The target was the receptor-binding domain of mouse Ephrin-A5.

Target sequence: ADRYAVYWNSSNPRFQRGDYHIDVCINDYLDVFCPHYEDSVPEDKTERYVLYMVNFDGYSACDHTSKGFKRWECNRPHSPNGPLKFSEKFQLFTPFSLGFEFRPGREYFYISSAIPDNGRRSCLKLKVFVRPTN

Starting minibinder: MSLRERIARFLLRIGLQFVKNLNRNVRYFLLMMDDGGPERQARELRDYLRRYFGDFRAFIRFLRRNGFRRVARRVVRRYRETVRELLELIAARR

Computed backbone of the complex, before any changes:
């Protein structure tokens, strides 16, 4: 199983192009790393985000409010243990159906909103395509 | 607290997670996977529910057979509440 690291910050050039995507297989992982800063960086100079899963319309419009589901909060820019890390396993079937079920051949979409909302450079988004099974 | 009580609390957490996952996945199918139209959406939800109910029934049977009937009752109650809420959501979309 492969792991795909995504560093969720505005300086990441993949986000700057606006077409950041990954193609994964079933049982691969996405690891999202939140922005992280030395203690000397004031909190008001740090990037902080709430991340959402959305449908295609929410992804296109960068709008979580209509049909988005909150996934993670990147709200500890000075965490003593380094960046917050959140993981998604792209499982089709989970033991006892205890996890989120991802289907082959479908796209899934993640966006973020800034904390606090500053009205400007707010849209980081990621598309994940889960490859069809044979 | 006894060993059996610790096991019961753990099993309750697992059972409640079962119900939480039903809620999340069904809402995802109903609200966020709207490509391919309502018939594809219904087929995919049906396929998911068949697998889910097999696993859920096996878990509830395990609880009952092993003397965790109170845990099973609590999980089934939460399940019924969640299903009612999901059915209301489905009705509201019409």
């Amino acid at each position: 199983a492969d792991r795909y690291a995504v560093y969720w910050n505005s300086s990441n050039p993949r986000f700057q192009r606006g077409d950041y995507h990954i193609d994964v297989c079933i049982n691969d992982y996405l690891d999202v790393f939140c922005p992280h800063y030395e203690d000397s960086v004031p909190e008001d100079k740090t990037e902080r985000y709430v991340l959402y899963m959305v449908n295609f319309d929410g992804y296109s419009a960068c709008d979580h409010t209509s049909k988005g589901f909150k996934r993670w909060e990147c709200n500890r820019p000075h965490s003593p243990n380094g960046p917050l890390k959140f993981s998604e396993k792209f499982q089709l079937f989970t033991p006892f159906s205890l996890g989120f079920e991802f289907r082959p051949g479908r796209e899934y979409f993640y966006i973020s909103s800034a904390i606090p909302d500053n009205g400007r450079r707010s849209c980081l988004k990621l598309k994940v395509f889960v490859r069809p099974t044979n | 607290m006894s060993l059996r009580e610790r096991i019961a609390r753990f099993l309750l957490r697992i059972g409640l997670q079962f119900v939480k996952n039903l809620n999340r996945n069904v809402r995802y199918f109903l609200l966020m996977m709207d490509d391919g139209g309502p018939e594809r959406q219904a087929r995919e939800l049906r396929d998911y529910l068949r697998r889910y109910f097999g696993d859920f029934r096996a878990f509830i049977r395990f609880l009952r057979r092993n003397g965790f009937r109170r845990v099973a009752r609590r999980v089934v109650r939460r399940y019924r509440e969640t299903v009612r809420e999901l059915l209301e959501l489905i009705a509201a979309r019409r």

All structures and binding effects here were computed, and confirming them would take experiments.

Trial 1, Asn21Met in the binder's first helix, ranked as poorly as the start. Neither design could be placed on the target with confidence, so there were no reliable contacts to compare.

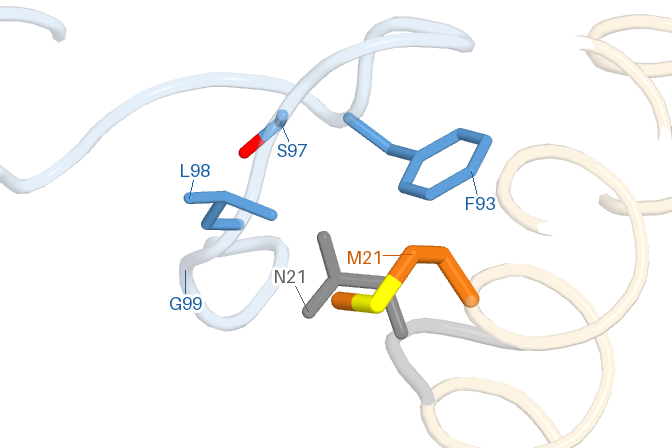
Asn21Met, with the old side chain gray, the new one orange, and target Phe93, Ser97, Leu98 and Gly99 blue. Dashes in these pictures mark polar contacts in a single prediction; only those that persist from model to model count as bonds in the text.

Arg27Tyr, in trial 2, left the ranking just as low. Exchanging a positive charge for an aromatic ring on the first helix produced no dependable binding mode.

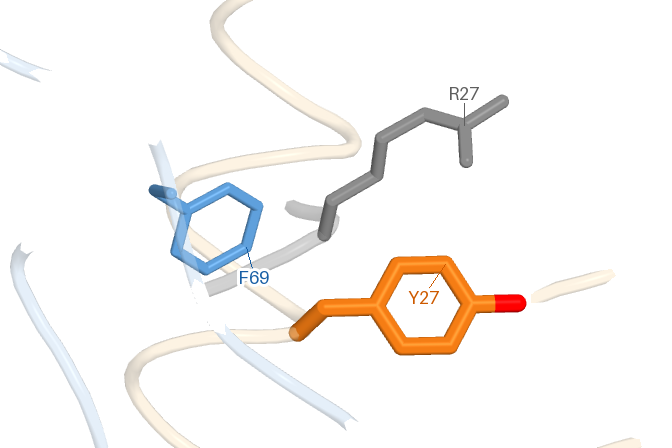
Arg27Tyr beside target Phe69.

Trial 3 paired Leu31Met with Asp35Glu and ranked about level with the start. Both swaps lengthened a first-helix side chain while keeping its character, but the binder's placement remained uncertain.

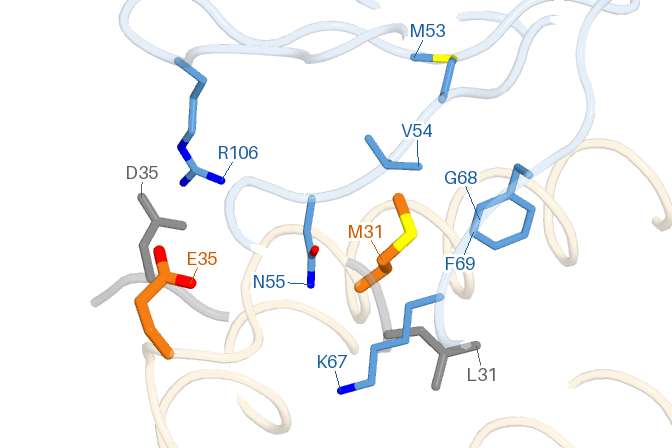
Leu31Met and Asp35Glu with target Val54, Asn55, Phe69 and Arg106.

In trial 4, Met32Gln ranked no higher. A polar amide at this first-helix position did not settle the complex, and the start remained the best design so far.

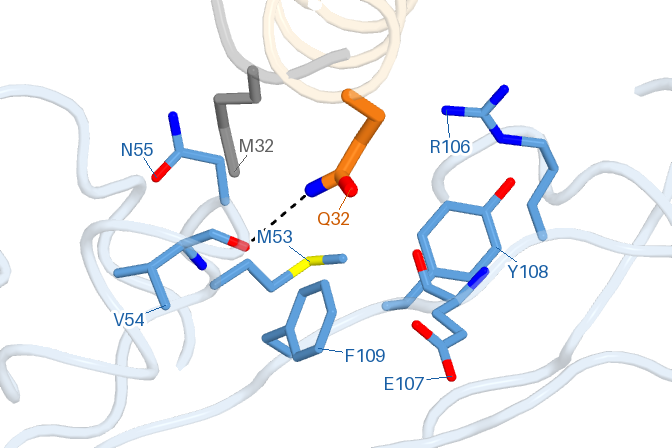
Met32Gln near target Asn55, Arg106 and Tyr108.

Trial 5 combined Phe18Met, Asn25Gln and Asp35Glu and ranked far higher. The first helix now had a defined place: Met18 lay against target Phe96 and Leu98, Gln25 met target Phe100 and Glu101 and hydrogen-bonded to the latter's backbone, and Glu35 touched target Phe56. The extra reach of glutamine and glutamate may have helped, but no swap was isolated, and Asp35Glu had not sufficed in trial 3. All three were carried forward.

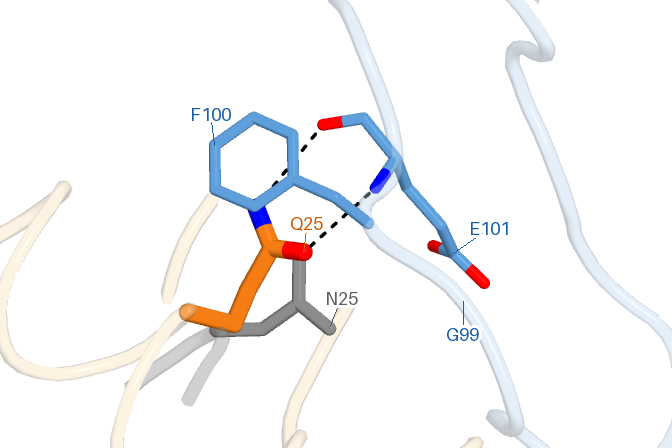
Asn25Gln with target Gly99, Phe100 and Glu101.

Gln25Tyr, Gly36Tyr and Asp55Leu, in trial 6, were predicted to weaken binding greatly. No reliable complex remained. Tyrosine lacked the amide of Gln25, and leucine could not reproduce a side-chain hydrogen bond from second-helix Asp55 to target Ser97. Either loss could have mattered, as could restricting the binder's loop at Gly36, which had no consistent target contact.

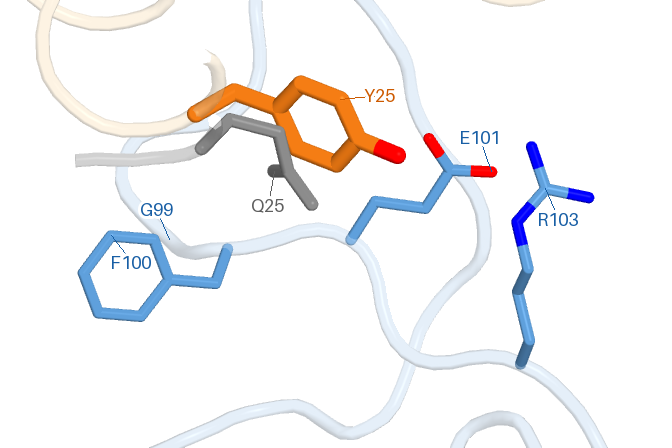
Gln25Tyr near target Phe100, Glu101 and Arg103.

Trial 7, Met32Ser with Gly36Trp, ranked far lower. The binder's placement became uncertain, although neither original residue had steadily touched the target, so lost contacts offered no explanation. Glycine permits unusual backbone angles, and the binder's loop may have needed that freedom.

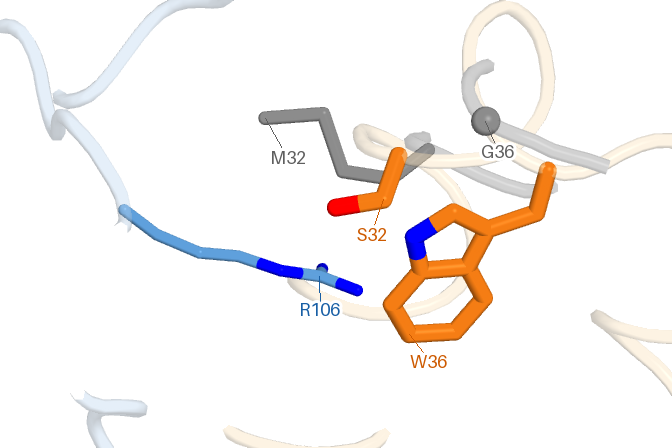
Gly36Trp and Met32Ser with target Arg106, the old binder overlaid on the new placement.

With Asn21Phe and Gln41Tyr, trial 8 ranked lower. Binder Asn21 had hydrogen-bonded to the backbone of target Ser97, Gly99 and Phe100, whereas phenylalanine only rested against target Leu98 and Gly99. On the second helix, Tyr41 made fuller contact with target Arg106 than glutamine had. The added packing apparently did not repay the lost hydrogen bonds.

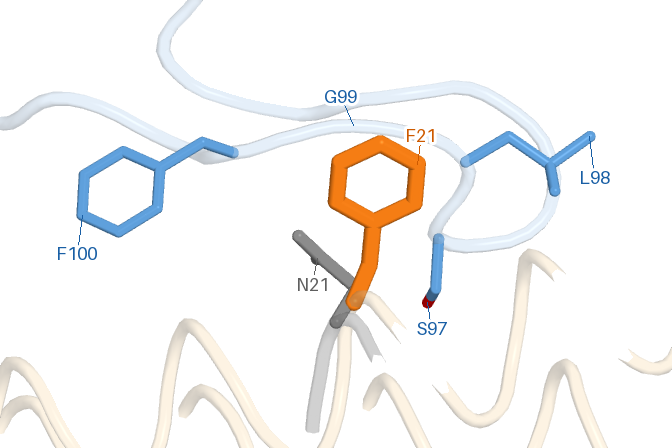
Asn21Phe beside target Ser97, Leu98, Gly99 and Phe100.

Trial 9 introduced Tyr28Ile and Asp55Leu, and predicted binding weakened sharply. The broad ring of binder Tyr28 had nestled among target Phe69, Phe100 and Tyr108, an aromatic cluster that the smaller isoleucine probably could not span. Asp55 was again removed, however, so neither swap alone could be blamed for the now uncertain complex.

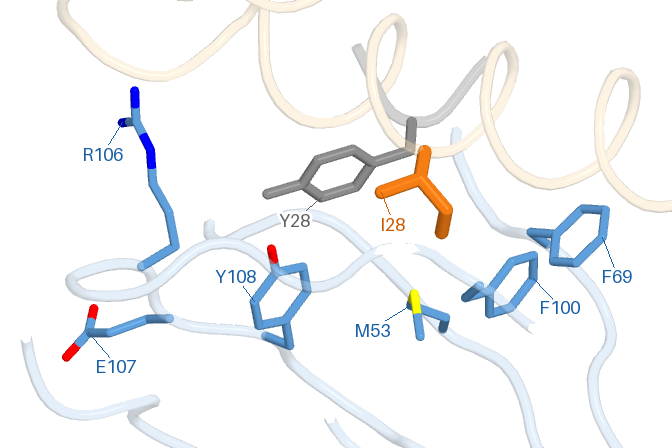
Tyr28Ile among target Met53, Phe69, Phe100 and Tyr108.

Leu31Ile and Met32Gln, in trial 10, were predicted to strengthen binding greatly. Where binder Leu31 had touched only target Lys67, isoleucine also reached Val54 and Asn55, and its backbone hydrogen-bonded to that asparagine. Binder Gln32 merely grazed target Asn55, while binder Glu35 gained a hydrogen bond to it. Together the swaps seemed to seat this end of the first helix more closely, and both were kept.

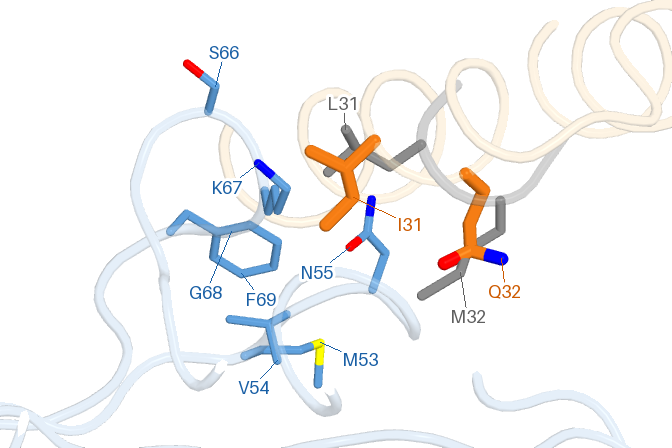
Leu31Ile and Met32Gln with target Val54, Asn55 and Lys67.

Trial 11 made Ile31Leu, Glu35Gln and Arg40Tyr and ranked far lower. Removing binder Arg40 might have eased repulsion from target Arg106, yet no trustworthy arrangement emerged. The other swaps altered both residues that had hydrogen-bonded to target Asn55, a plausible source of the drop.

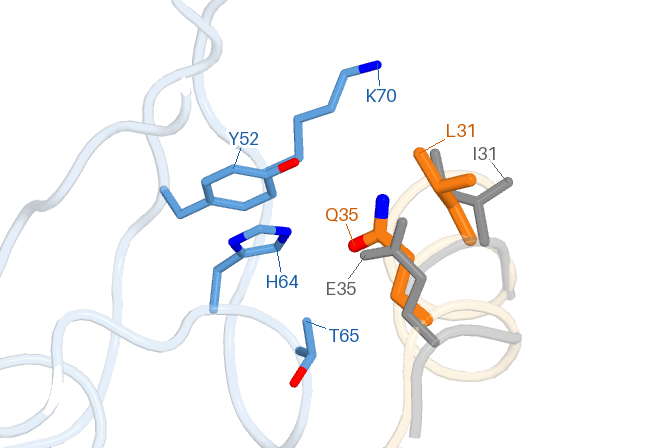
Ile31Leu and Glu35Gln with target Tyr52, His64, Thr65 and Lys70, the old binder overlaid on the new placement.

Asp55Arg alone, in trial 12, ranked lower. The binder's aspartate had touched target Phe96 and hydrogen-bonded to both the side chain and backbone of Ser97. Arginine touched more of that target loop, but bonded to the backbone of Thr94 and Pro95 instead. Binder Asn21 also lost its bond to target Ser97, and binder Glu35 its bond to target Asn55. A short hydrogen-bond acceptor seemed to suit this site better than a long donor.

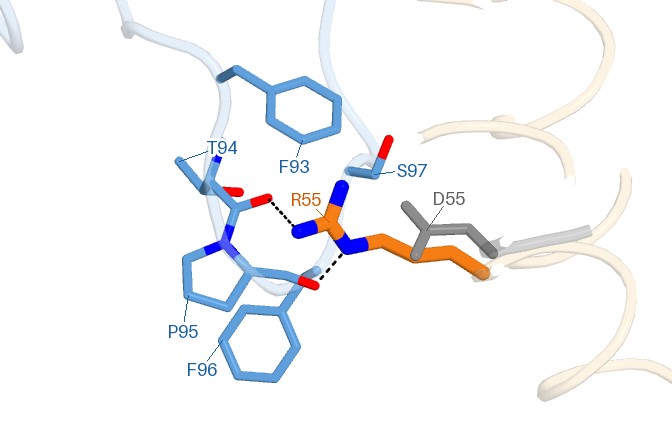
Asp55Arg alongside target Phe93 through Ser97.

Trial 13, combining Ile31Tyr, Glu35Trp and Asp55Met, ranked much lower. The complex was no longer well defined. Large rings may have crowded the patch around target Asn55, while methionine could not replace aspartate's hydrogen bonds to target Ser97.

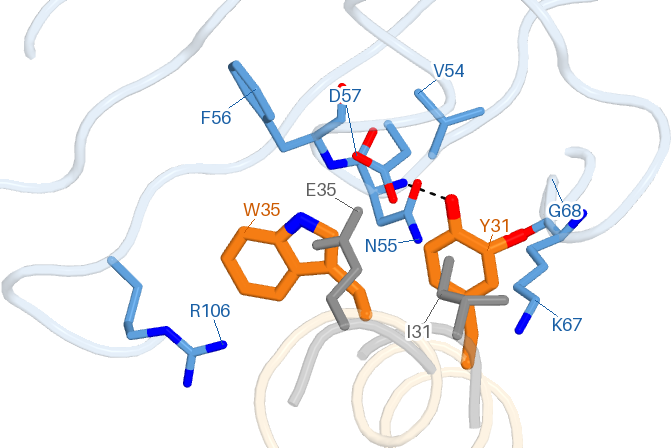
Ile31Tyr and Glu35Trp near target Asn55, Phe56, Asp57 and Lys67.

In trial 14, Ile14Val left predicted binding essentially unchanged. Both side chains rested against target Leu98 from the first helix, suggesting that isoleucine's extra carbon mattered little. The best design so far kept Ile14.

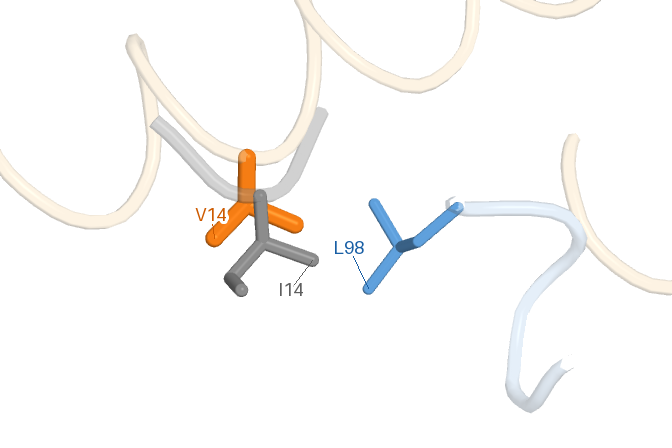
Ile14Val beside target Leu98.

Gln25Asn, Ile31Met and Asp55Arg together ranked far lower in trial 15. The binder had no reliable placement. Asp55Arg had already been unfavorable alone, and the shorter amide at binder position 25 may have fallen short of the target's Glu101 backbone. The effect of Ile31Met could not be separated.

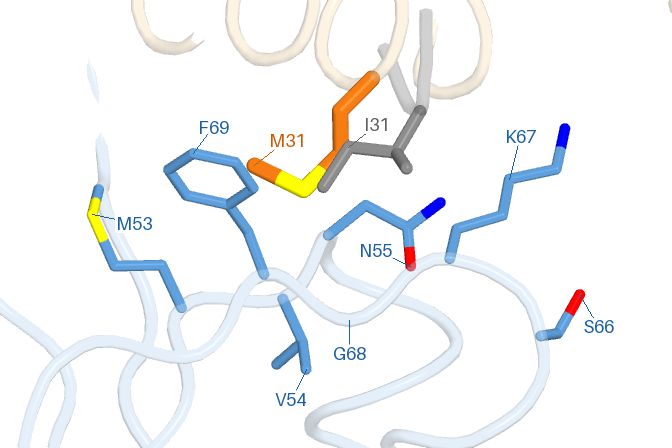
Ile31Met with target Met53, Val54, Asn55 and Phe69.

Trial 16 brought Met18Leu, Glu35Gln and Arg51Trp, and was predicted to weaken binding severely. Tryptophan could not keep the salt bridge from second-helix Arg51 to target Glu101. The other swaps changed residues facing target Leu98 and Asn55, and without a credible complex the cause stayed unresolved.

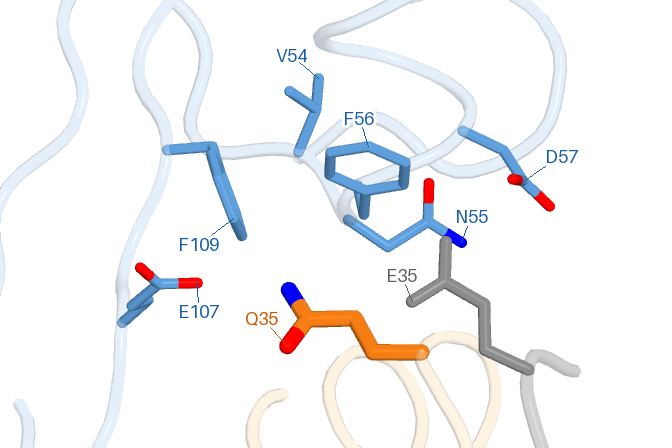
Glu35Gln near target Asn55, Phe56 and Asp57.

With Phe29Tyr and Ile31Met, trial 17 ranked higher. Methionine kept isoleucine's contacts with target Val54 and Asn55, including the backbone hydrogen bond, and traded target Lys67 for Met53, Gly68 and Phe69. Its flexible chain appeared to fit across these two target strands, although it had not rescued trials 3 or 15. Binder Tyr29 only brushed target Arg103, where phenylalanine had made no lasting contact. The swaps were carried forward as a pair.

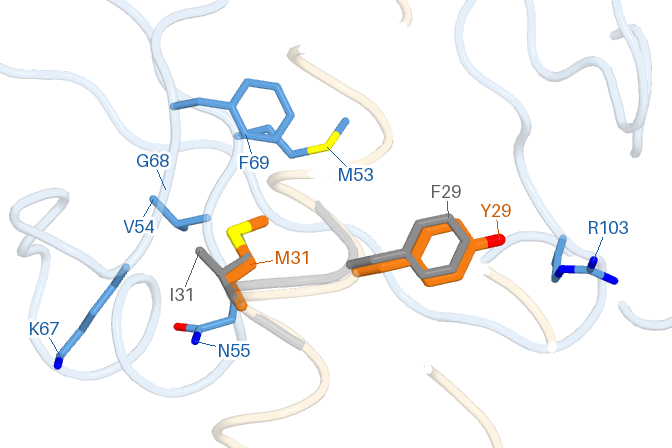
Ile31Met and Phe29Tyr with target Met53, Val54, Phe69 and Arg103.

Trial 18, Met31Arg with Tyr48Asn, ranked far lower. Arginine brought a charge to a largely nonpolar contact, and asparagine removed the second-helix ring that had leaned on target Glu101. Either might explain why the binder's position became uncertain.

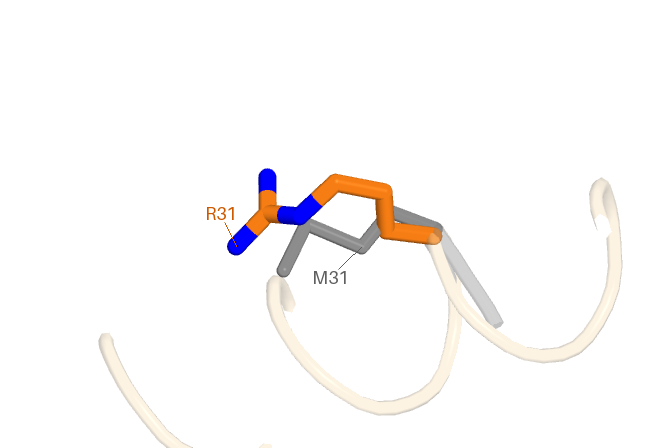
Met31Arg, with the old binder overlaid on the new placement and no target residue near enough to draw.

Arg24Asp, in trial 19, was predicted to strengthen binding. First-helix Arg24 had touched target Phe69 and Arg71, placing two positive charges together. Aspartate kept both contacts, added target Phe100 and formed a salt bridge with Arg71. Neighboring contacts also shifted, with binder Lys20 gaining a hydrogen bond to the target's Arg71 backbone. Turning repulsion into attraction was the likeliest reason for the gain, and the swap was kept.

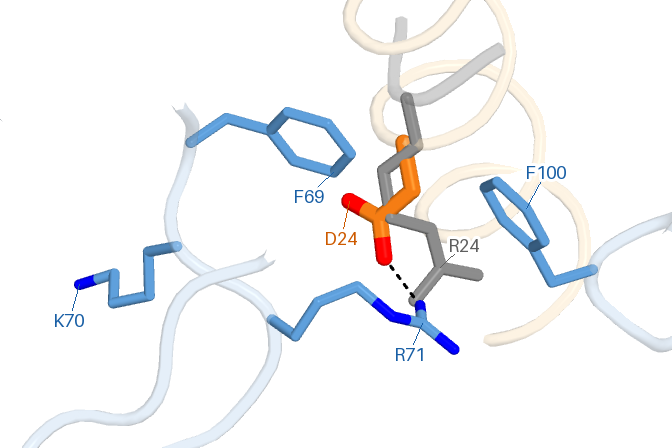
Arg24Asp with target Phe69, Lys70, Arg71 and Phe100.

The design from trial 19 was the best overall and ranked far above the start, from which it differed by Phe18Met, Arg24Asp, Asn25Gln, Phe29Tyr, Leu31Met, Met32Gln and Asp35Glu.

Final sequence: MSLRERIARFLLRIGLQMVKNLNDQVRYYLMQMDEGGPERQARELRDYLRRYFGDFRAFIRFLRRNGFRRVARRVVRRYRETVRELLELIAARR

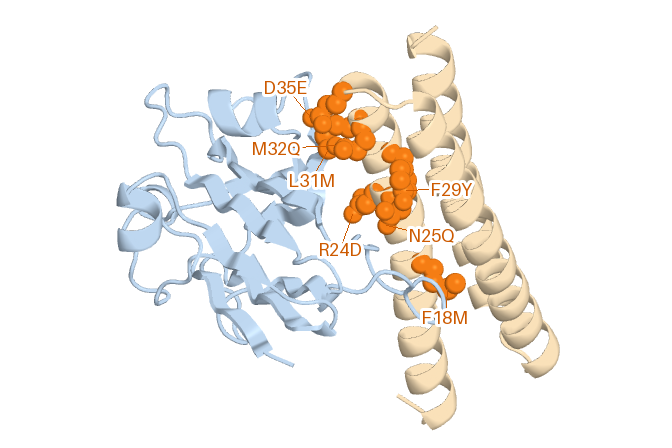
The whole final complex, with the target pale blue, the binder pale orange and side chains that differ from the start as orange spheres.

The predictions favored a binder that surrounded nonpolar packing with well-matched polar groups. On its first helix, that meant an aromatic ring at 28 against target Phe69, Phe100 and Tyr108, a flexible nonpolar chain at 31 near target Val54, and isoleucine or valine at 14 against target Leu98. Around these lay Asn21 and Gln25, whose amides suited the backbone of the target's Ser97 to Glu101 loop, an acid at 24 facing target Arg71, and glutamate at 35 for target Asn55.

On the second helix, the favored design kept Asp55 for target Ser97, Tyr48 and Arg51 for target Glu101, and Glu44 for salt bridges with target Arg103 and Arg106, though Glu44 was never varied. Single swaps argued against arginine at binder positions 24 and 55. Less certainly, combined swaps argued against nonpolar replacements for the hydrogen-bonding residues, loss of the rings at 28 or 48, a charge or large ring at 31, and bulky residues in place of the binder's Gly36.